# Fitting a minibinder to a Zobellella DUF1439 protein

Let's begin with a tryptophan. It sat on a strand of our target, a DUF1439 domain-containing protein from Zobellella, near a helix rich in aromatic side chains. Facing both was a helical minibinder of 71 residues. Every structure and binding outcome you'll meet here was predicted by computer, and none was measured.

Here is the target: MKIILFLIVFGISQLTQAQTLILTEQQLNERLNNSLDKEYPFTLGDWLNADIRLQQIAMTLGRPEADKVRISGKLWIQLAQPDTRYSWLLDGNFSARPRYDNQLGALFLDEFELLEYRLESSSQPKASMFMPYLLQGLAQYLSRYPVYVLDEADPLQARIKQRLVRLEVQPGRLLLQGSD

And here is the starting binder: NEDDEDLEDLIEALIFFEKMKDEAEKEIKKRAKNGKDDDKGEFLKALRGFLEPVIRRLREAIAEFERRRNQ

Predicted structure:
Amino acid sequence: MKIILFLIVFGISQLTQAQTLILTEQQLNERLNNSLDKEYPFTLGDWLNADIRLQQIAMTLGRPEADKVRISGKLWIQLAQPDTRYSWLLDGNFSARPRYDNQLGALFLDEFELLEYRLESSSQPKASMFMPYLLQGLAQYLSRYPVYVLDEADPLQARIKQRLVRLEVQPGRLLLQGSD
Amino acid sequence: NEDDEDLEDLIEALIFFEKMKDEAEKEIKKRAKNGKDDDKGEFLKALRGFLEPVIRRLREAIAEFERRRNQ
């Protein structure tokens, strides 16, 4: 969800200039950190209170694998149940292959993979047992369900959908290729 | 022993994630009845969609562990 906001901002600012827009790794990281440094509290009935915080998010484009992005960051998670509290600090590094479907106006993440992670926990020695299954499920979800769909009810997003044809990752940069 | 502990850990995880999916589904239905179309509703639908393959993979893993124990 949050990666999508910086793509919209970049798309908006550039739609009037060229058939190909180049976004550098530095530009994306600056906008990503300005947009994603947030705390995300949520509750599920009386059963669970959760607070999730993202820190130090960084993106690497097209390195070492062409056409892929790498995302590193820290994820601080607190979960509270009536009698139990858990906290984790995950320091992770992920890779994925972004794919834009211009008929749907939708962004997908293919080949999602956790490359490495470090888990610091006050209470959870068992997370390592189910983490592989979480990651497999996440990879399957991301390849089948878009992380963002352009909202045609928003006039600016409708313009982006009309013009944006292809998204390509190259070393150090992202190319957004528009129609004539 | 170690395989039995691994199996119990997987079963505990499955129960936890099934409960999480059930609670998310309840909240999604409640918001739909009240006509809410907000960011929390969208997050809950994403959570449900993420949990479905996770639960499936855990069930498959548990079934594989049980087959190996019975041989």
């Amino acid at each position: 969800m949050k990666i999508i906001l910086f793509l919209i901002v970049f798309g908006i600012s550039q739609l009037t200039q060229a058939q190909t827009l180049i976004l550098t790794e530095q530009q994306l990281n600056e906008r990503l950190n300005n947009s994603l440094d947030k705390e995300y509290p949520f509750t599920l009935g009386d059963w669970l209170n959760a607070d999730i915080r993202l820190q130090q998010i960084a993106m690497t484009l097209g390195r070492p694998e062409a056409d892929k992005v790498r995302i590193s960051g820290k994820l601080w998670i607190q979960l509270a149940q009536p009698d139990t509290r858990y906290s984790w600090l995950l320091d992770g590094n992920f890779s994925a292959r972004p794919r834009y479907d211009n008929q749907l106006g939708a962004l997908f993440l293919d080949e999602f993979e956790l490359l490495e992670y470090r888990l610091e926990s006050s209470s959870q020695p068992k997370a390592s047992m189910f983490m592989p299954y979480l990651l497999q499920g996440l990879a399957q979800y991301l390849s089948r369900y878009p992380v963002y769909v352009l909202d045609e009810a928003d006039p600016l997003q409708a313009r982006i959908k009309q013009r944006l044809v292809r998204l390509e990752v190259q070393p150090g940069r992202l190319l957004l290729q528009g129609s004539d | 022993n170690e395989d039995d502990e691994d199996l119990e850990d997987l079963i505990e995880a499955l129960i936890f994630f099934e409960k999480m999916k059930d609670e998310a589904e309840k909240e999604i239905k409640k918001r739909a009845k009240n006509g809410k179309d907000d960011d929390k509703g969208e997050f809950l639908k994403a959570l449900r969609g993420f949990l479905e393959p996770v639960i499936r993979r855990l069930r498959e893993a548990i079934a594989e562990f049980e087959r190996r124990r019975n041989q």

The binder's first helix lay against the target's W47, M129 and F130, while its second followed the target helix from Y133 to Y141. In each trial, a script made one mutation in the baseline, meaning the best design so far.

## Trial 1: D9V

We start on the binder's first helix, where D9 touched target M129 and formed a salt bridge with K126. Given D9V, the variant was expected to surpass the baseline in binding, and it became the new baseline.

Valine gave up the salt bridge but kept both neighbours and reached target F130, as did binder L10, while binder F17 lost it. This greasy patch probably suited a nonpolar side chain better than a charge.

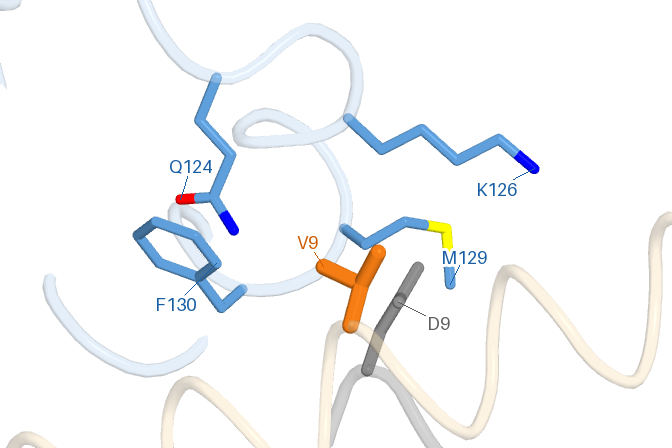
D9V with target Q124, K126, M129 and F130; in the close-ups, the old side chain is gray, the new one orange and the target's residues blue. Only one of the repeated predictions is pictured each time, with dashes for its possible hydrogen bonds; some don't hold up in repeat predictions, and the text doesn't count them.

## Trial 2: P53K

On the second helix, binder P53 rested against target G137 and Q140. The predicted verdict on P53K was essentially unchanged binding, so proline stayed.

Lysine added contact with target Y141, but brought its positive charge close to R144. The gain and the repulsion may have cancelled.

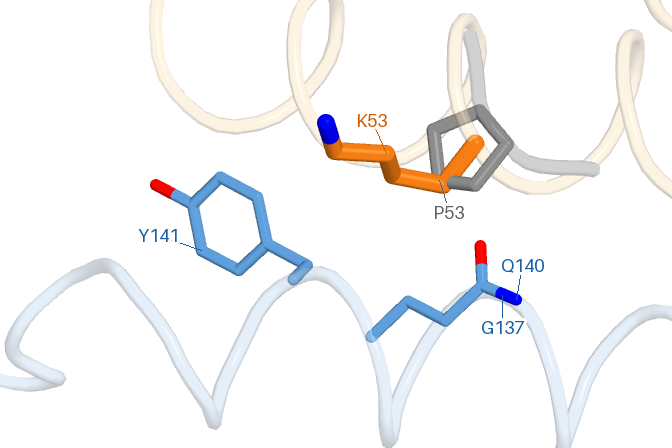
P53K with target G137, Q140 and Y141.

## Trial 3: K19R

Now to the tryptophan, target W47, against which binder K19 lay. Once K19R was introduced, the modelled binder was neither tighter nor weaker, and the baseline stood.

Arginine also lay on W47. Either long, positive side chain can cover an aromatic ring, so the swap plausibly offered little new.

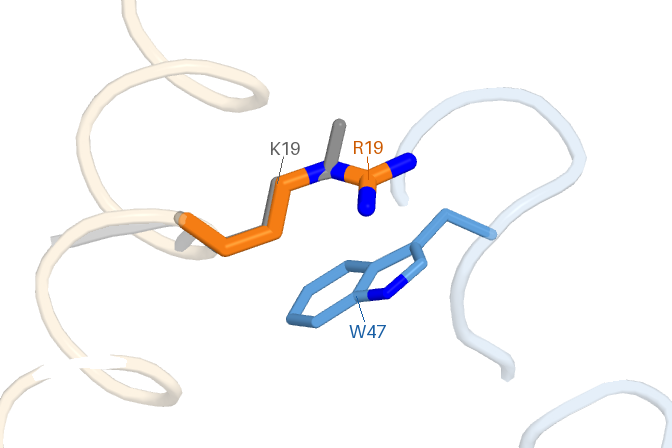
K19R with target W47.

## Trial 4: M20E

Next door, binder M20 also leaned on target W47. With M20E, the binder was predicted to grip the target worse, and we kept methionine.

Glutamate left W47 for target L48 and Q81, hydrogen bonding to the latter. Binder F16 also left the tryptophan, for Q81 and T84. The new polar contacts apparently could not repay the lost nonpolar cover on that ring.

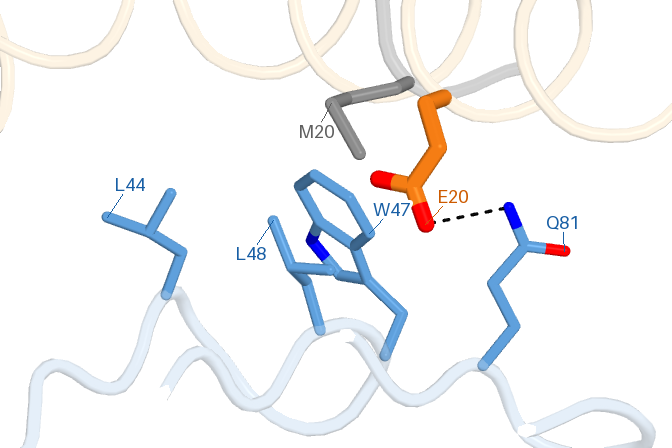
M20E with target L44, W47, L48 and Q81.

## Trial 5: A61T

Further along the second helix, binder A61 sat against target Y133. The A61T variant engaged the target less strongly than the baseline in the prediction, and was dropped.

Threonine still touched Y133, while binder L10 lost target F130 and F17 regained it. Perhaps a branched side chain fitted awkwardly here, and threonine is also less comfortable in a helix than alanine.

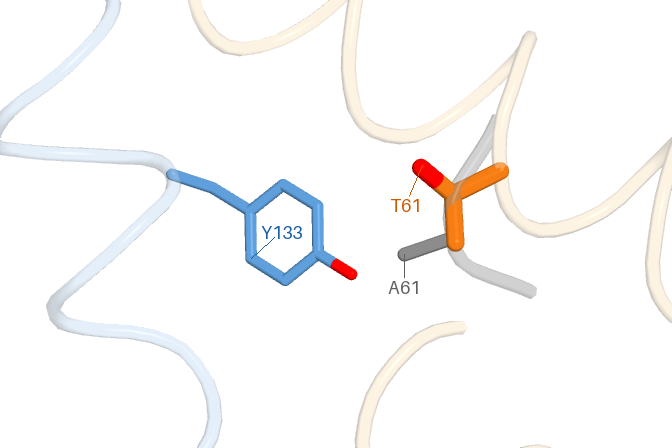
A61T with target Y133.

## Trial 6: R57N

One turn back, binder R57 lay along the same target Y133. Given R57N, the variant was expected to bind far better than the baseline, and it took over.

Look at what the shorter side chain did. Asparagine touched target Y133 and Q136, and hydrogen bonded to both Q140 and the backbone of Y133, while binder R56 lost its own bond to Q140. A compact amide can donate and accept hydrogen bonds, and this one seems to have had the right reach to tie the helices together.

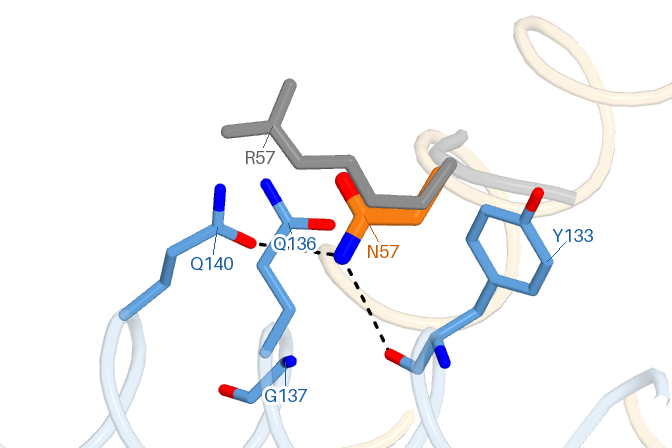
R57N with target Y133, Q136, G137 and Q140.

## Trial 7: K19R

In this new baseline, binder K19 still rested on target W47. The computed verdict on K19R was unchanged binding, and lysine remained.

Arginine took over the same contact, with no shifts elsewhere. The ring seemed indifferent to which positive group lay beside it.

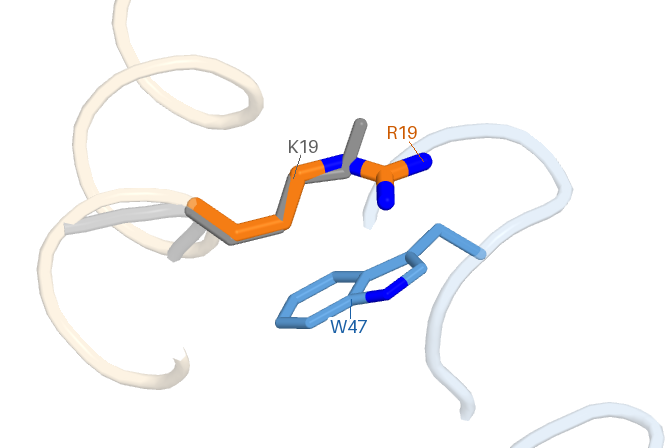
K19R with target W47.

## Trial 8: M20F

We return to binder M20 and its contact with target W47. Once M20F was introduced, predicted binding was about as tight as before, so the baseline held.

Phenylalanine kept W47 and added target F42, L44 and L48, and further contacts appeared nearby. Why that brought no gain is unclear. Taken with M20E, it suggests that nonpolar cover on W47 mattered more than extra bulk.

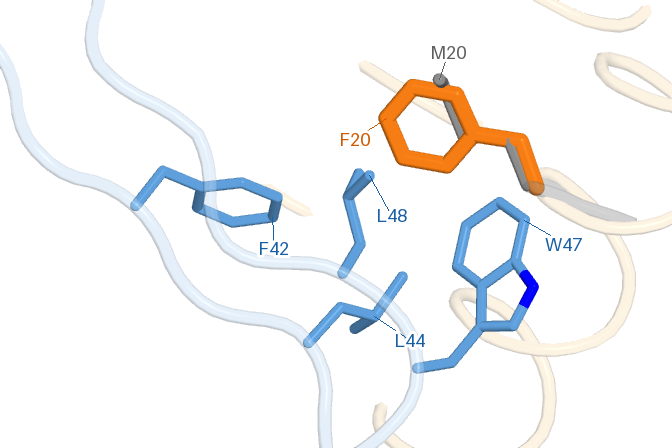
M20F with target F42, L44, W47 and L48.

## Trial 9: E5R

Near the binder's N-terminus, E5 formed a salt bridge with target K126, a loop residue. With E5R, the modelled binder gripped the target about the same, and the mutation was not kept.

Arginine only grazed K126. Since even a charge reversal made no clear difference, this peripheral salt bridge was probably worth little.

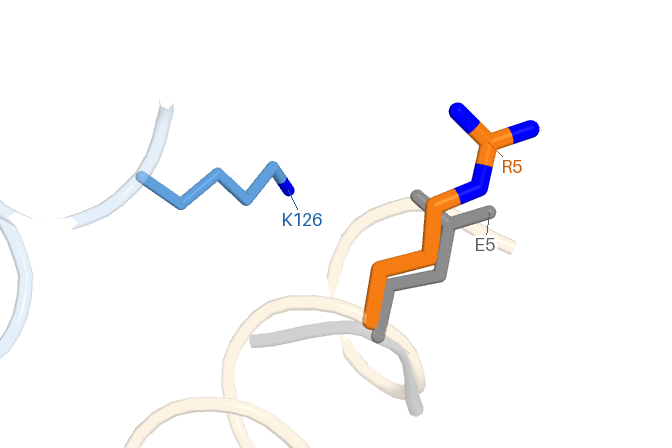
E5R with target K126.

## Trial 10: L58M

Binder L58 was another neighbour of target Y133. The L58M variant was predicted to engage the target about as strongly as the baseline, and leucine stayed.

Methionine kept the tyrosine contact, presumably as a comparable nonpolar partner. Binder F16 gained target L48, and binder N57 lost its bond to the Y133 backbone, so that bond alone may not explain asparagine's advantage.

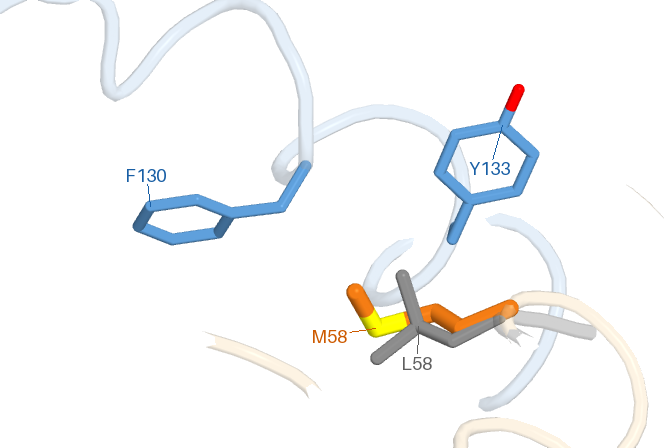
L58M with target F130 and Y133.

## Trial 11: A46S

Earlier in the second helix, binder A46 only brushed target Y141. Given A46S, the variant was expected to equal the baseline, which stayed in place.

Serine made a hydrogen bond to Y141. At the edge of an interface, such a bond may simply replace one to water.

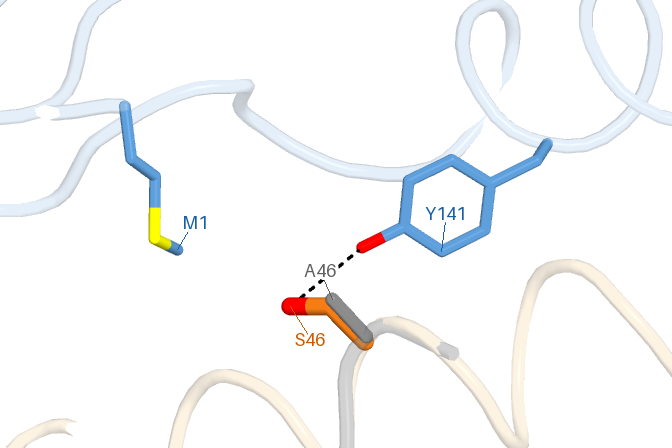
A46S with target M1 and Y141.

## Trial 12: P53F

Back to binder P53, still against target G137 and Q140. The predicted verdict on P53F was improved binding, and this became our baseline.

Phenylalanine kept both contacts and extended to target Y141 and R144, while binder L47 picked up target F42. Remember that lysine also reached Y141, without benefit, and also removed the proline. The likely difference was a broad, uncharged ring that could lie beside R144 without repelling it.

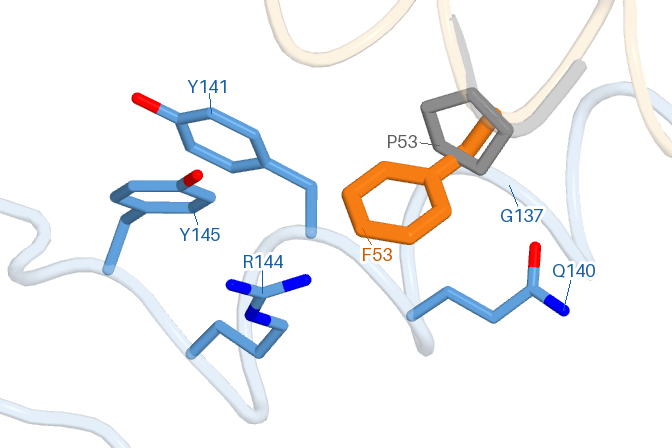
P53F with target G137, Q140, Y141, R144 and Y145.

## Trial 13: V54I

The adjacent binder residue, V54, nestled against target L134. Once V54I was introduced, the design became a weaker binder in the prediction, so valine stayed.

Isoleucine still touched L134. Binder V9 and F65 gained target M129, and binder L47 lost target F42. These shifts offer no clear explanation, though the extra carbon may have crowded a snug spot.

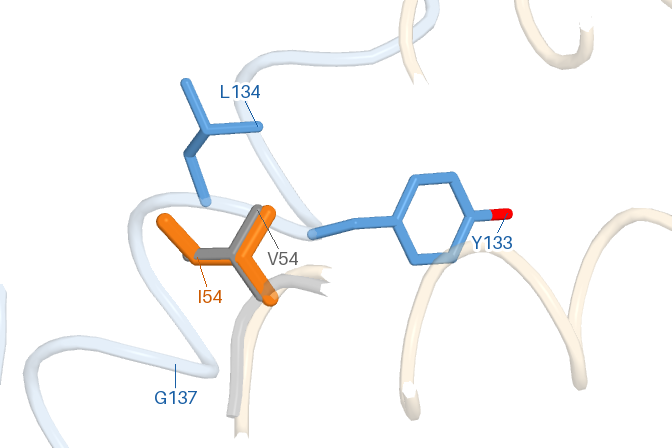
V54I with target Y133, L134 and G137.

## Trial 14: D6H

On the first helix, binder D6 touched target M129 and formed a salt bridge with K126. With D6H, the binder was predicted to grip about the same, and aspartate remained.

Histidine kept M129, which binder V9 also touched, but lost the salt bridge. Once again, pairing a charge with K126 looked dispensable.

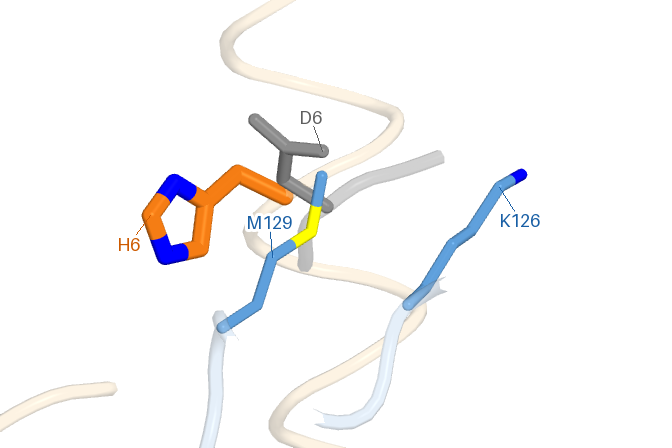
D6H with target K126 and M129.

## Trial 15: K19R

With F53 now in place, binder K19 continued to lie on target W47. The K19R variant engaged the target as strongly as the baseline in the model, and was set aside.

Arginine again met W47. Binder L47 lost target F42, as it had with D6H, which suggests that contact counted for little.

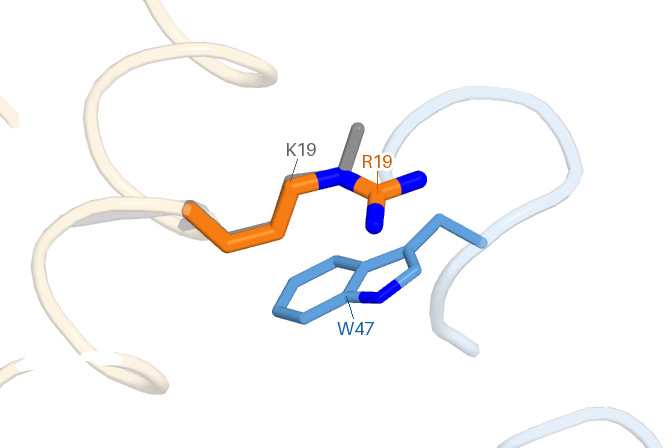
K19R with target W47.

## Trial 16: N57S

Recall that binder N57 touched target Y133 and Q136, and hydrogen bonded to Q140 and the Y133 backbone. Given N57S, the variant was expected to fall short of the baseline, and asparagine was retained.

Serine kept only its contact with Y133, with neither hydrogen bond. Being small and polar was evidently not enough: serine was probably too short, where arginine had been too long.

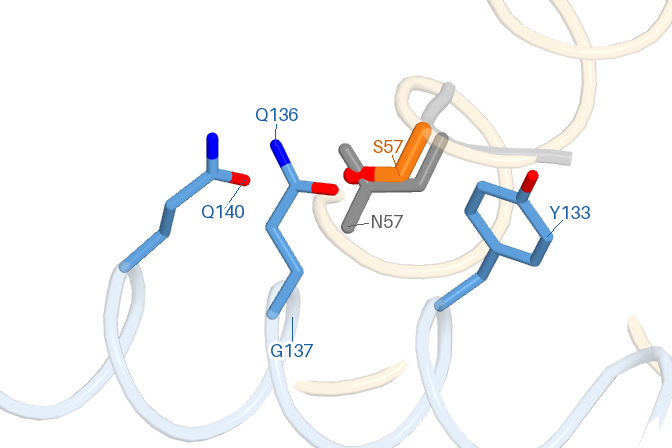
N57S with target Y133, Q136, G137 and Q140.

## Trial 17: L44F

Mind the numbering here, because the binder's L44 made glancing contact with the target's own L44. The computed verdict on L44F was unchanged binding, and the baseline stood.

Phenylalanine settled against target F42 and L44. As with M20F, more aromatic contact along this strand brought no evident reward, for reasons the contacts don't reveal.

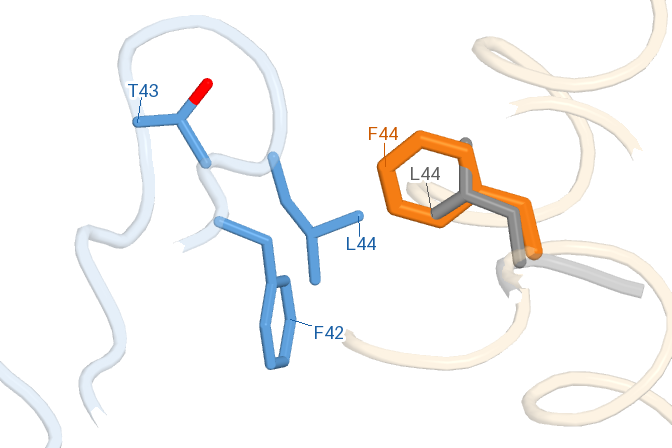
Binder mutation L44F with target F42, T43 and L44.

## Trial 18: A61G

Binder A61 still sat against target Y133. Once A61G was introduced, the binder was predicted to be neither tighter nor weaker, and alanine stayed.

Glycine scarcely reached the tyrosine. Alanine's methyl group therefore seemed to contribute little, and threonine's trouble more likely came from its added bulk or branching.

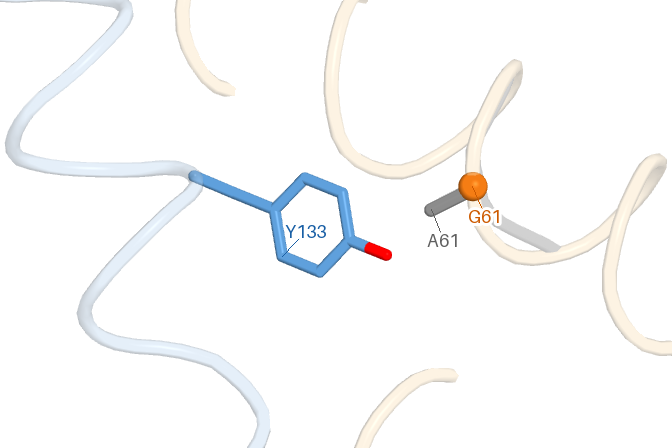
A61G with target Y133.

## What this target wants

The best design carried D9V/R57N/P53F. It was predicted to bind far better than the starting design, with a confidently modelled interface.

Here is its sequence: NEDDEDLEVLIEALIFFEKMKDEAEKEIKKRAKNGKDDDKGEFLKALRGFLEFVIRNLREAIAEFERRRNQ

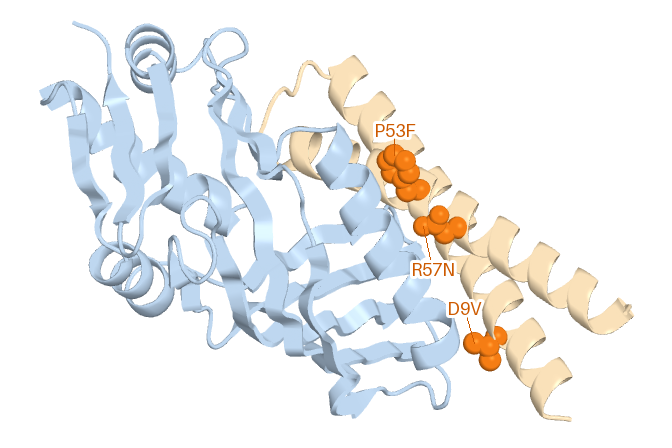
The whole final complex, with the target in pale blue, the binder in pale orange and the side chains that differ from the start as orange spheres.

So what should you take home? Along the target helix, the predictions favored asparagine at binder position 57, bonding to target Y133 and Q140, and phenylalanine at 53, spreading from target G137 to R144. Around them, they favored valine over isoleucine at 54, accepted leucine or methionine at 58, and preferred alanine or glycine to threonine at 61.

On the binder's first helix, they favored valine over aspartate at 9, and a nonpolar residue at 20 to cover target W47, with either lysine or arginine at 19. Binder L10, A13, F17 and F50 lined the target's nonpolar stretch from M129 to L138, while F16, E23 and F43 met its strands, though none of these was mutated.

The predictions argued against glutamate at binder position 20, serine or arginine at 57, and extra bulk at 54 or 61. They gave little reason to chase salt bridges with target K126 or more contact with F42. What they favored was close nonpolar packing along the target helix, with one well-placed amide.